Client: The target is ArsC, an arsenate reductase. What is the site like?

Consultant: It spans helices and loops, mixing hydrophobic and charged side chains. All structures and outcomes here are a model's predictions, plausible but unverified by measurement.

Client: Here is the target: MVKVLFLCVHNSARSQMAEAFCKKYGEGKFVAESAGLEPGKLNPYVVRAMAEVGIDISKNATKSVFDFHNEGRTYNVVVTVCSKEAAERCPIFPGAPITLHWPFDDPSSFKGTDEEIMQKVRSVRDAIEQKVMEFVSQWPRVSE

And the starting minibinder: SPRQSTRDFLRLQAERIRDRDPEAFDRFMREMDDYIRDNPGMSDREVDRRLERMFLDFYREVLR

Here is the predicted structure of the unmutated complex.
């Protein structure tokens, strides 16, 4: 099975969505995990957006890259999902033969009414879903 | 060693933002090294927790 780690800063939104989609579309082929540099609170808009597509992440923990490192975890693929603007703040997890960088907008930065935020979150959700589906279907060929 | 592995992992993260505040980076690295040297009898888990807190304080300060 191919072990994949998705990383963002807080593990509260984008990396959680990427993990969940990779578990769904990669079932039987991939083992997916996610972590962050400074684990935050699971984003309630993201939980809601994922529930709309039949995926319950409401009980997921936000997880620490430090704990994963200290536990000696290793991966075949490491994928960062931080925005381009936050790339230098994105955690590094060395040792994987393949490292990918998939920039997505940060849901914690979205402003507006409840519905305006949800529309932006759905757009990020759908973009991540498509990227994960592409990744799983093209493996072992990879593209940025 | 576990402590050296943790130190090296934290250095790798900190290097990403070193250029924003090189003096803060140097201070962080020195504080980690001093803590490891000064606490040889402390458990690896306790040391790791403290080093991680030092790193997060450094990170938040520089990226504020």

How do they meet?

Consultant: The binder's first helix lies against target residues Val65 to Asn70 and Ala87 to Pro94. Its third helix reaches the target's Leu37, Glu38, Phe66, Asp67, Asn70 and Arg89.

Client: Characterise the effect of the binder mutation R16F.

Consultant: Unfavourable: predicted binding suffers greatly. On the first helix, Arg16 hydrogen-bonds to the target's Ala87 backbone and rests against Glu88 and Ile92. Phenylalanine keeps only the Glu88 contact and cannot donate a hydrogen bond, which probably contributes to the loss.

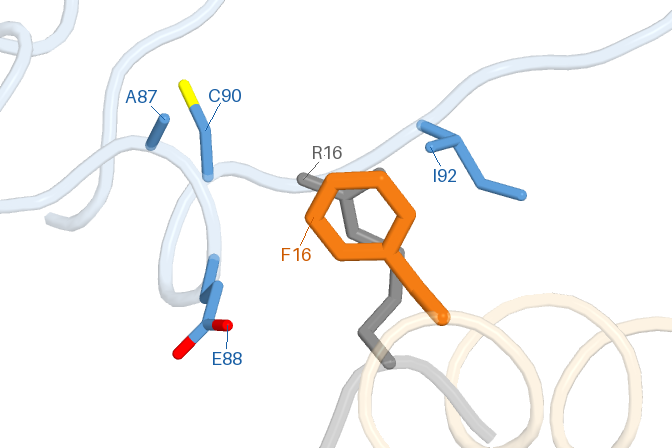
R16F, with the old side chain gray, the new one orange, and target residues Ala87, Glu88, Cys90 and Ile92 blue. Dashes in these pictures mark polar contacts in a single prediction; the text goes by what most predictions agree on, which may be fewer bonds.

Client: Is the R60K design a stronger binder than the start, or a weaker one?

Consultant: Neither; it is predicted to bind equivalently. Either positive side chain forms a salt bridge from the third helix to the target's Glu38. The starting design stays.

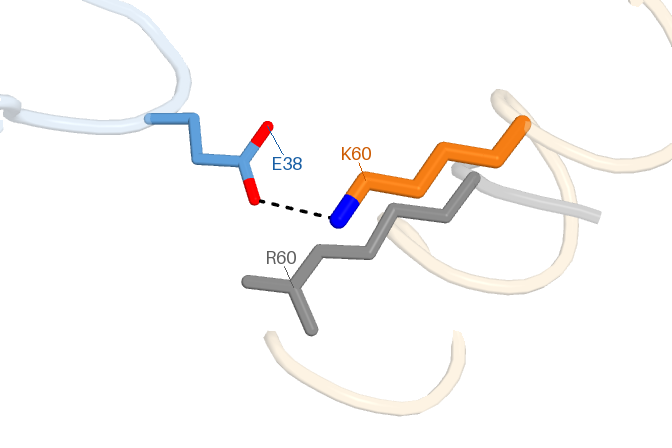
R60K beside target Glu38.

Client: Hypothetically, would L12Y with R60M make binding worse or better?

Consultant: Much worse, the model predicts. Tyr12 on the first helix touches target Ile92 and Pro94, as leucine does, but uncharged Met60 loses the Glu38 bridge. Binder Glu52 also loses its hydrogen bond to target Asn70. Neither mutation can be blamed separately.

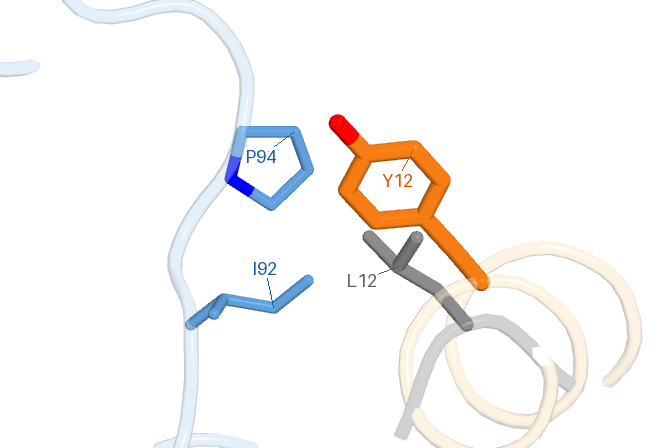
L12Y beside target Ile92 and Pro94.

Client: Tighter or looser binding after L12A with D48L?

Consultant: Tighter, as modelled. Ala12 only grazes target Ile92 and Pro94, while Leu48 on the third helix settles against target Asn70, which aspartate scarcely reaches. Binder Arg49 loses its salt bridge to target Asp67. The new packing may help, but either mutation could be responsible, and both carry forward.

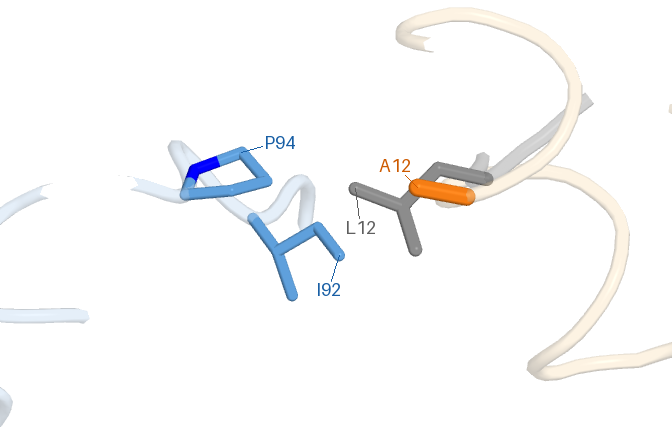
L12A near target Ile92 and Pro94.

Client: Verdict on adding T6L?

Consultant: Beneficial in the prediction, so it is kept. Thr6 on the first helix hydrogen-bonds to target Asn70, whereas leucine just brushes that residue and His69. The contacts do not explain the gain.

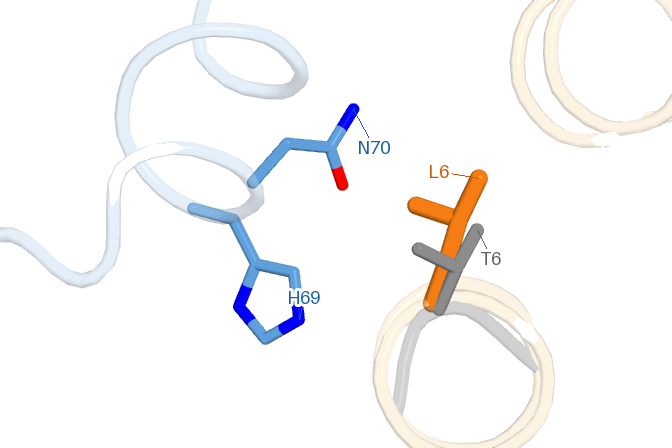
T6L beside target His69 and Asn70.

Client: Would L6Y disrupt binding?

Consultant: Yes, predicted binding is badly disrupted. Tyrosine makes fuller contact, against target Phe66, His69 and Asn70, but binder Ser5 loses its backbone hydrogen bond to His69, and binder Glu52 its bond to Asn70. The ring may crowd its neighbours. Leu6 stays.

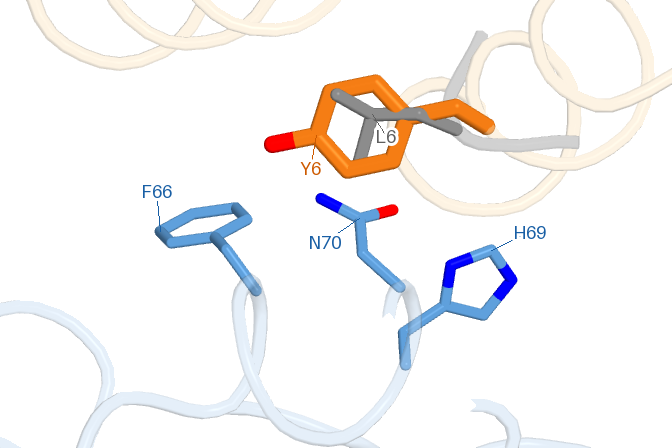
L6Y with target Phe66, His69 and Asn70.

Client: How would you characterise F9S with R60S?

Consultant: Very unfavourable for predicted binding; the model cannot place the binder reliably. Phe9 on the first helix normally nestles among target Val65, Phe66, His69, Phe93 and Pro94. Small, polar serines would presumably neither fill that largely hydrophobic patch nor replace the Glu38 bridge, though their separate costs are unknown.

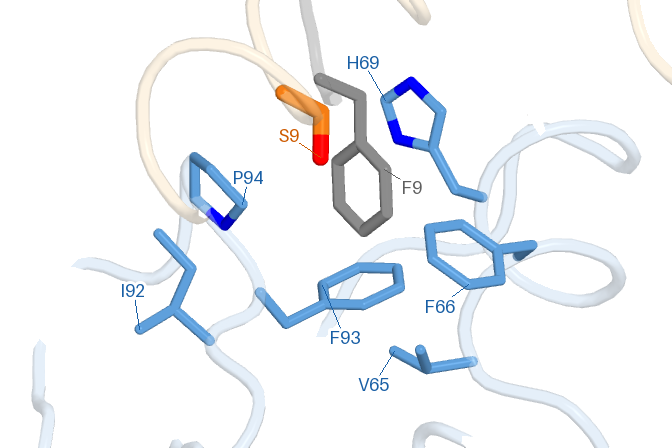
F9S with target Val65, Phe66, His69, Ile92, Phe93 and Pro94.

Client: Is the E52F variant stronger or weaker than the best design so far?

Consultant: A far weaker binder, by prediction. Glu52 on the third helix lies against target Phe66 and hydrogen-bonds to Asn70, although it sits near the target's negative Asp67. Phenylalanine removes that repulsion and still touches Phe66, but the hydrogen bond goes, as does binder Leu56's contact with Phe66.

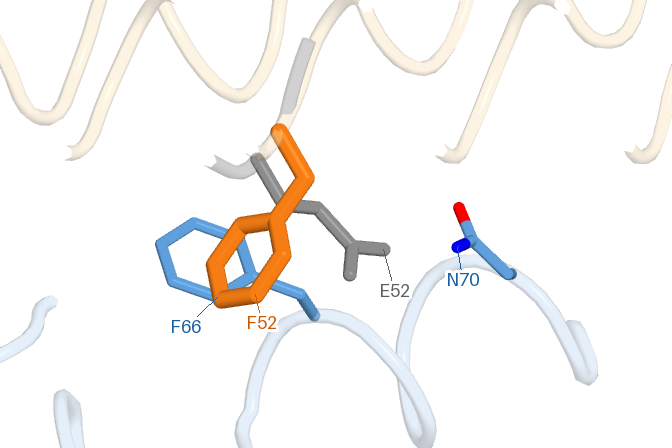
E52F beside target Phe66 and Asn70.

Client: Would E52Y make binding worse or better?

Consultant: Far worse, as computed. Tyrosine touches target Phe66 and hydrogen-bonds to the target's Leu37 backbone, yet the same Asn70 bond and Leu56 contact disappear. Both rings seem to cost more than they add, so Glu52 stays.

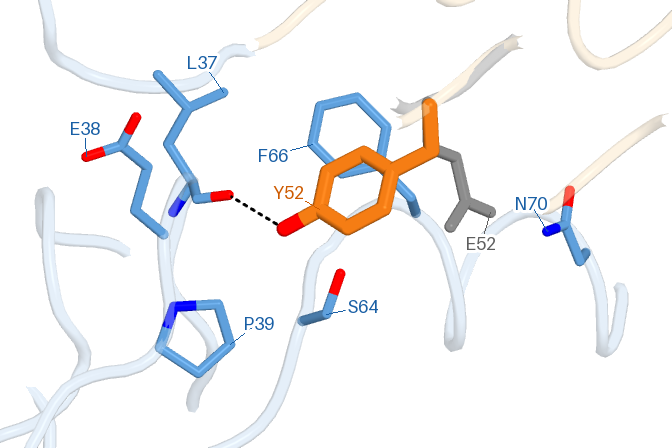
E52Y with nearby target residues, including Leu37, Phe66 and Asn70.

Client: Tighter or looser after Q13K with R16A?

Consultant: Much looser is the expectation, with no dependable bound arrangement. On the first helix, Gln13 hydrogen-bonds to the target backbone at Ile92, and Arg16 at Ala87 and, in the best design so far, Cys90. Disturbing these bonds together may unmoor the helix.

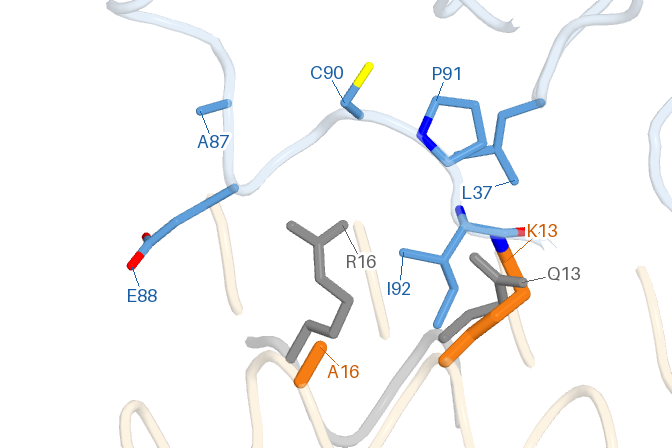
Q13K and R16A with target residues including Ala87, Cys90 and Ile92.

Client: Your verdict on L56F?

Consultant: Detrimental to predicted binding. Leu56 on the third helix contacts target Glu38 and Phe66. Phenylalanine adds target Leu37, but binder Tyr59 loses contact with target Arg89, suggesting that the extra bulk displaces a neighbour.

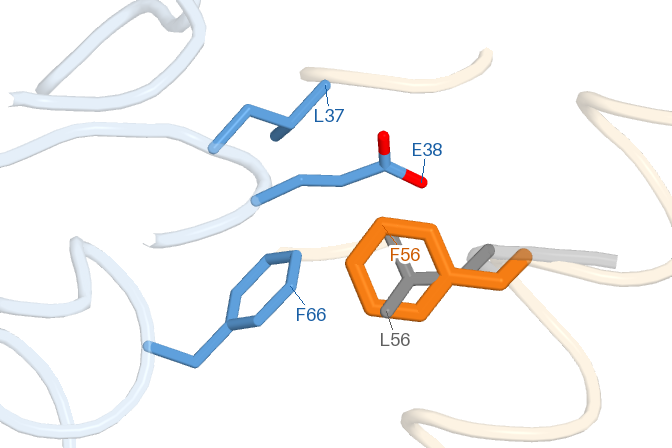
L56F with target Leu37, Glu38 and Phe66.

Client: Would R49Y disrupt binding?

Consultant: No, modelled binding looks undisturbed. Arg49 on the third helix again bridges to target Asp67 in the best design so far, while tyrosine makes no lasting contact. That bridge seems dispensable, but the mutation brings no gain and is not kept.

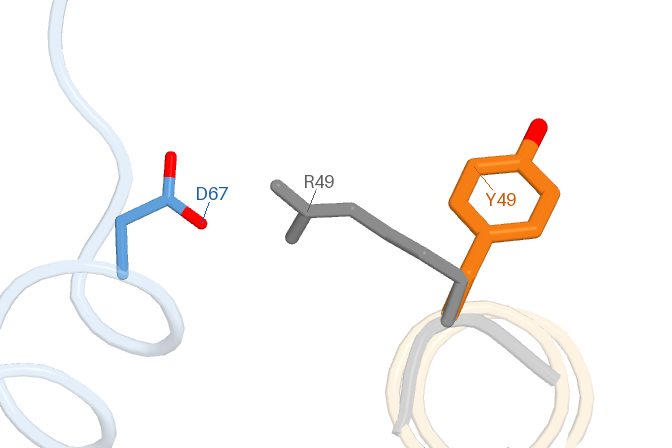
R49Y near target Asp67.

Client: Characterise the effect of A24M.

Consultant: Neutral: predicted binding is essentially unaltered. This position is on the binder's second helix, where neither side chain engages the target. Alanine stays.

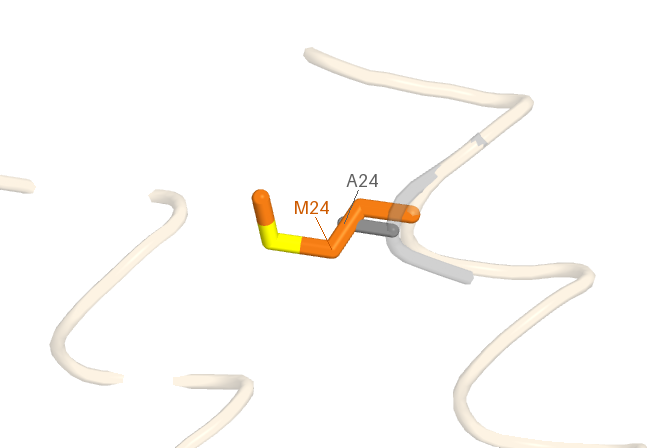
A24M, with no target residue close enough to draw.

Client: Does Q13R give a stronger binder or a weaker one?

Consultant: A much weaker one in the model, with its placement left uncertain. Here Gln13 changes alone, so the position matters in its own right. A longer, charged side chain probably fits poorly where glutamine's amide meets the target's Ile92 backbone, which could apply to lysine too.

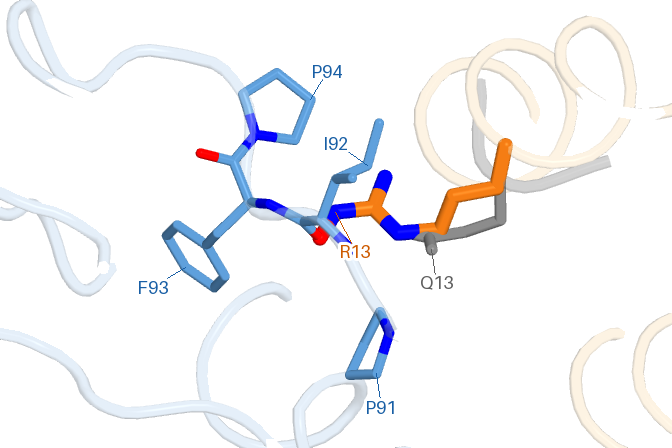
Q13R with target Pro91, Ile92, Phe93 and Pro94.

Client: Hypothetically, is binding worse or better with F55Y?

Consultant: Better, as predicted, and it carries forward. At this third-helix position, both rings lie against target Leu37 and Phe66. The added hydroxyl shows no hydrogen bond to the target, so the contacts leave the improvement unexplained.

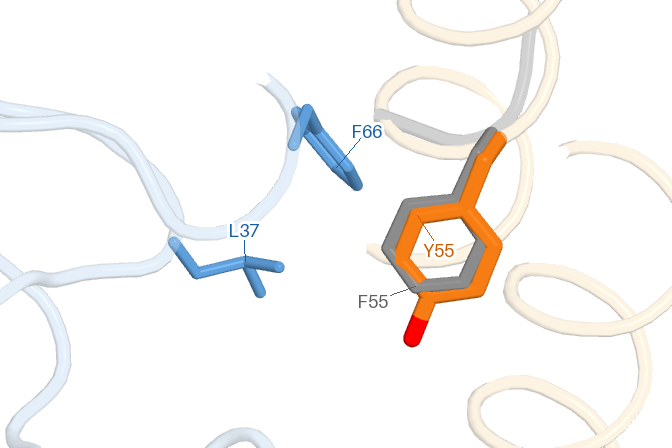
F55Y beside target Leu37 and Phe66.

Client: Tighter or looser after R16A with R60M?

Consultant: Looser, by prediction, so neither is kept. Binder Ala16 gives up the hydrogen bond to target Ala87 and the contact with Ile92, only skimming Glu88. Binder Met60 hardly reaches target Glu38 and cannot form a salt bridge. Either loss could contribute.

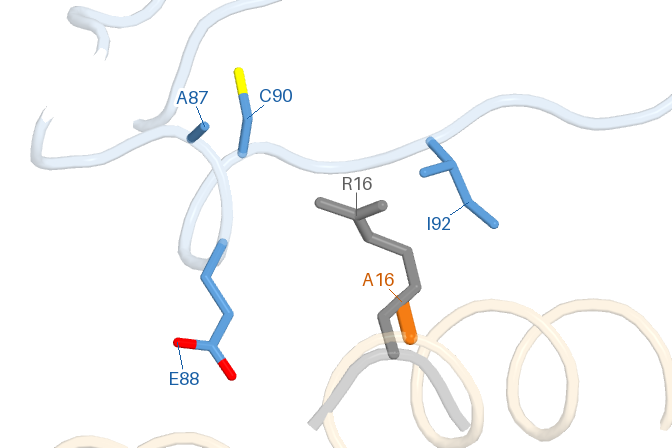
R16A with target Ala87, Glu88, Cys90 and Ile92.

Client: Which design is best overall?

Consultant: The one carrying T6L, L12A, D48L and F55Y. It is predicted to bind far better than the start, with a confidently modelled interface.

Its sequence is: SPRQSLRDFLRAQAERIRDRDPEAFDRFMREMDDYIRDNPGMSDREVLRRLERMYLDFYREVLR

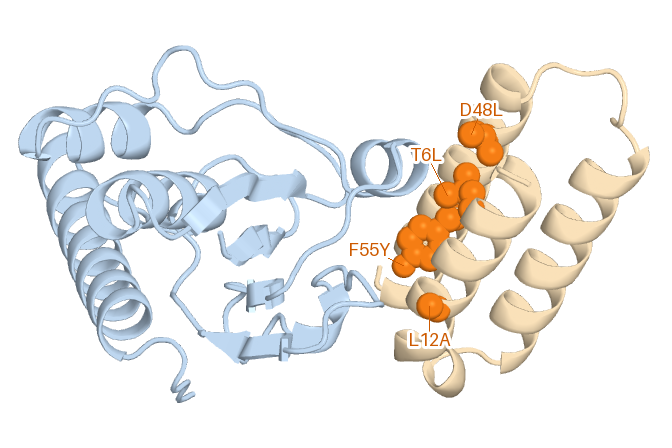
The final complex, with the target pale blue, the binder pale orange, and side chains that differ from the start as orange spheres.

Client: What does this target want from a binder?

Consultant: The predictions favour a hydrophobic centre. Binder Phe9 sits among target Phe66, His69, Phe93 and Pro94, while binder Leu10, Tyr55, Leu56 and Tyr59 together cover target Leu37 and Phe66. They also favour leucine at binder position 6, and Ala12 paired with Leu48.

Around that centre, they favour well-placed hydrogen bonds: binder Gln13 and Arg16 to the target backbone at Ile92 and Ala87, and binder Ser5 and Glu52 to target His69 and Asn70. Arginine or lysine at binder position 60 suits target Glu38, although that charge is only ever removed alongside another mutation. The salt bridge from binder Arg49 appears optional.

The predictions argue against arginine at binder position 13, against replacing Phe9 and Arg60 together with serines, and against the aromatic rings tried at positions 6, 16, 52 and 56. A larger side chain can touch more of this target while costing its neighbours their contacts.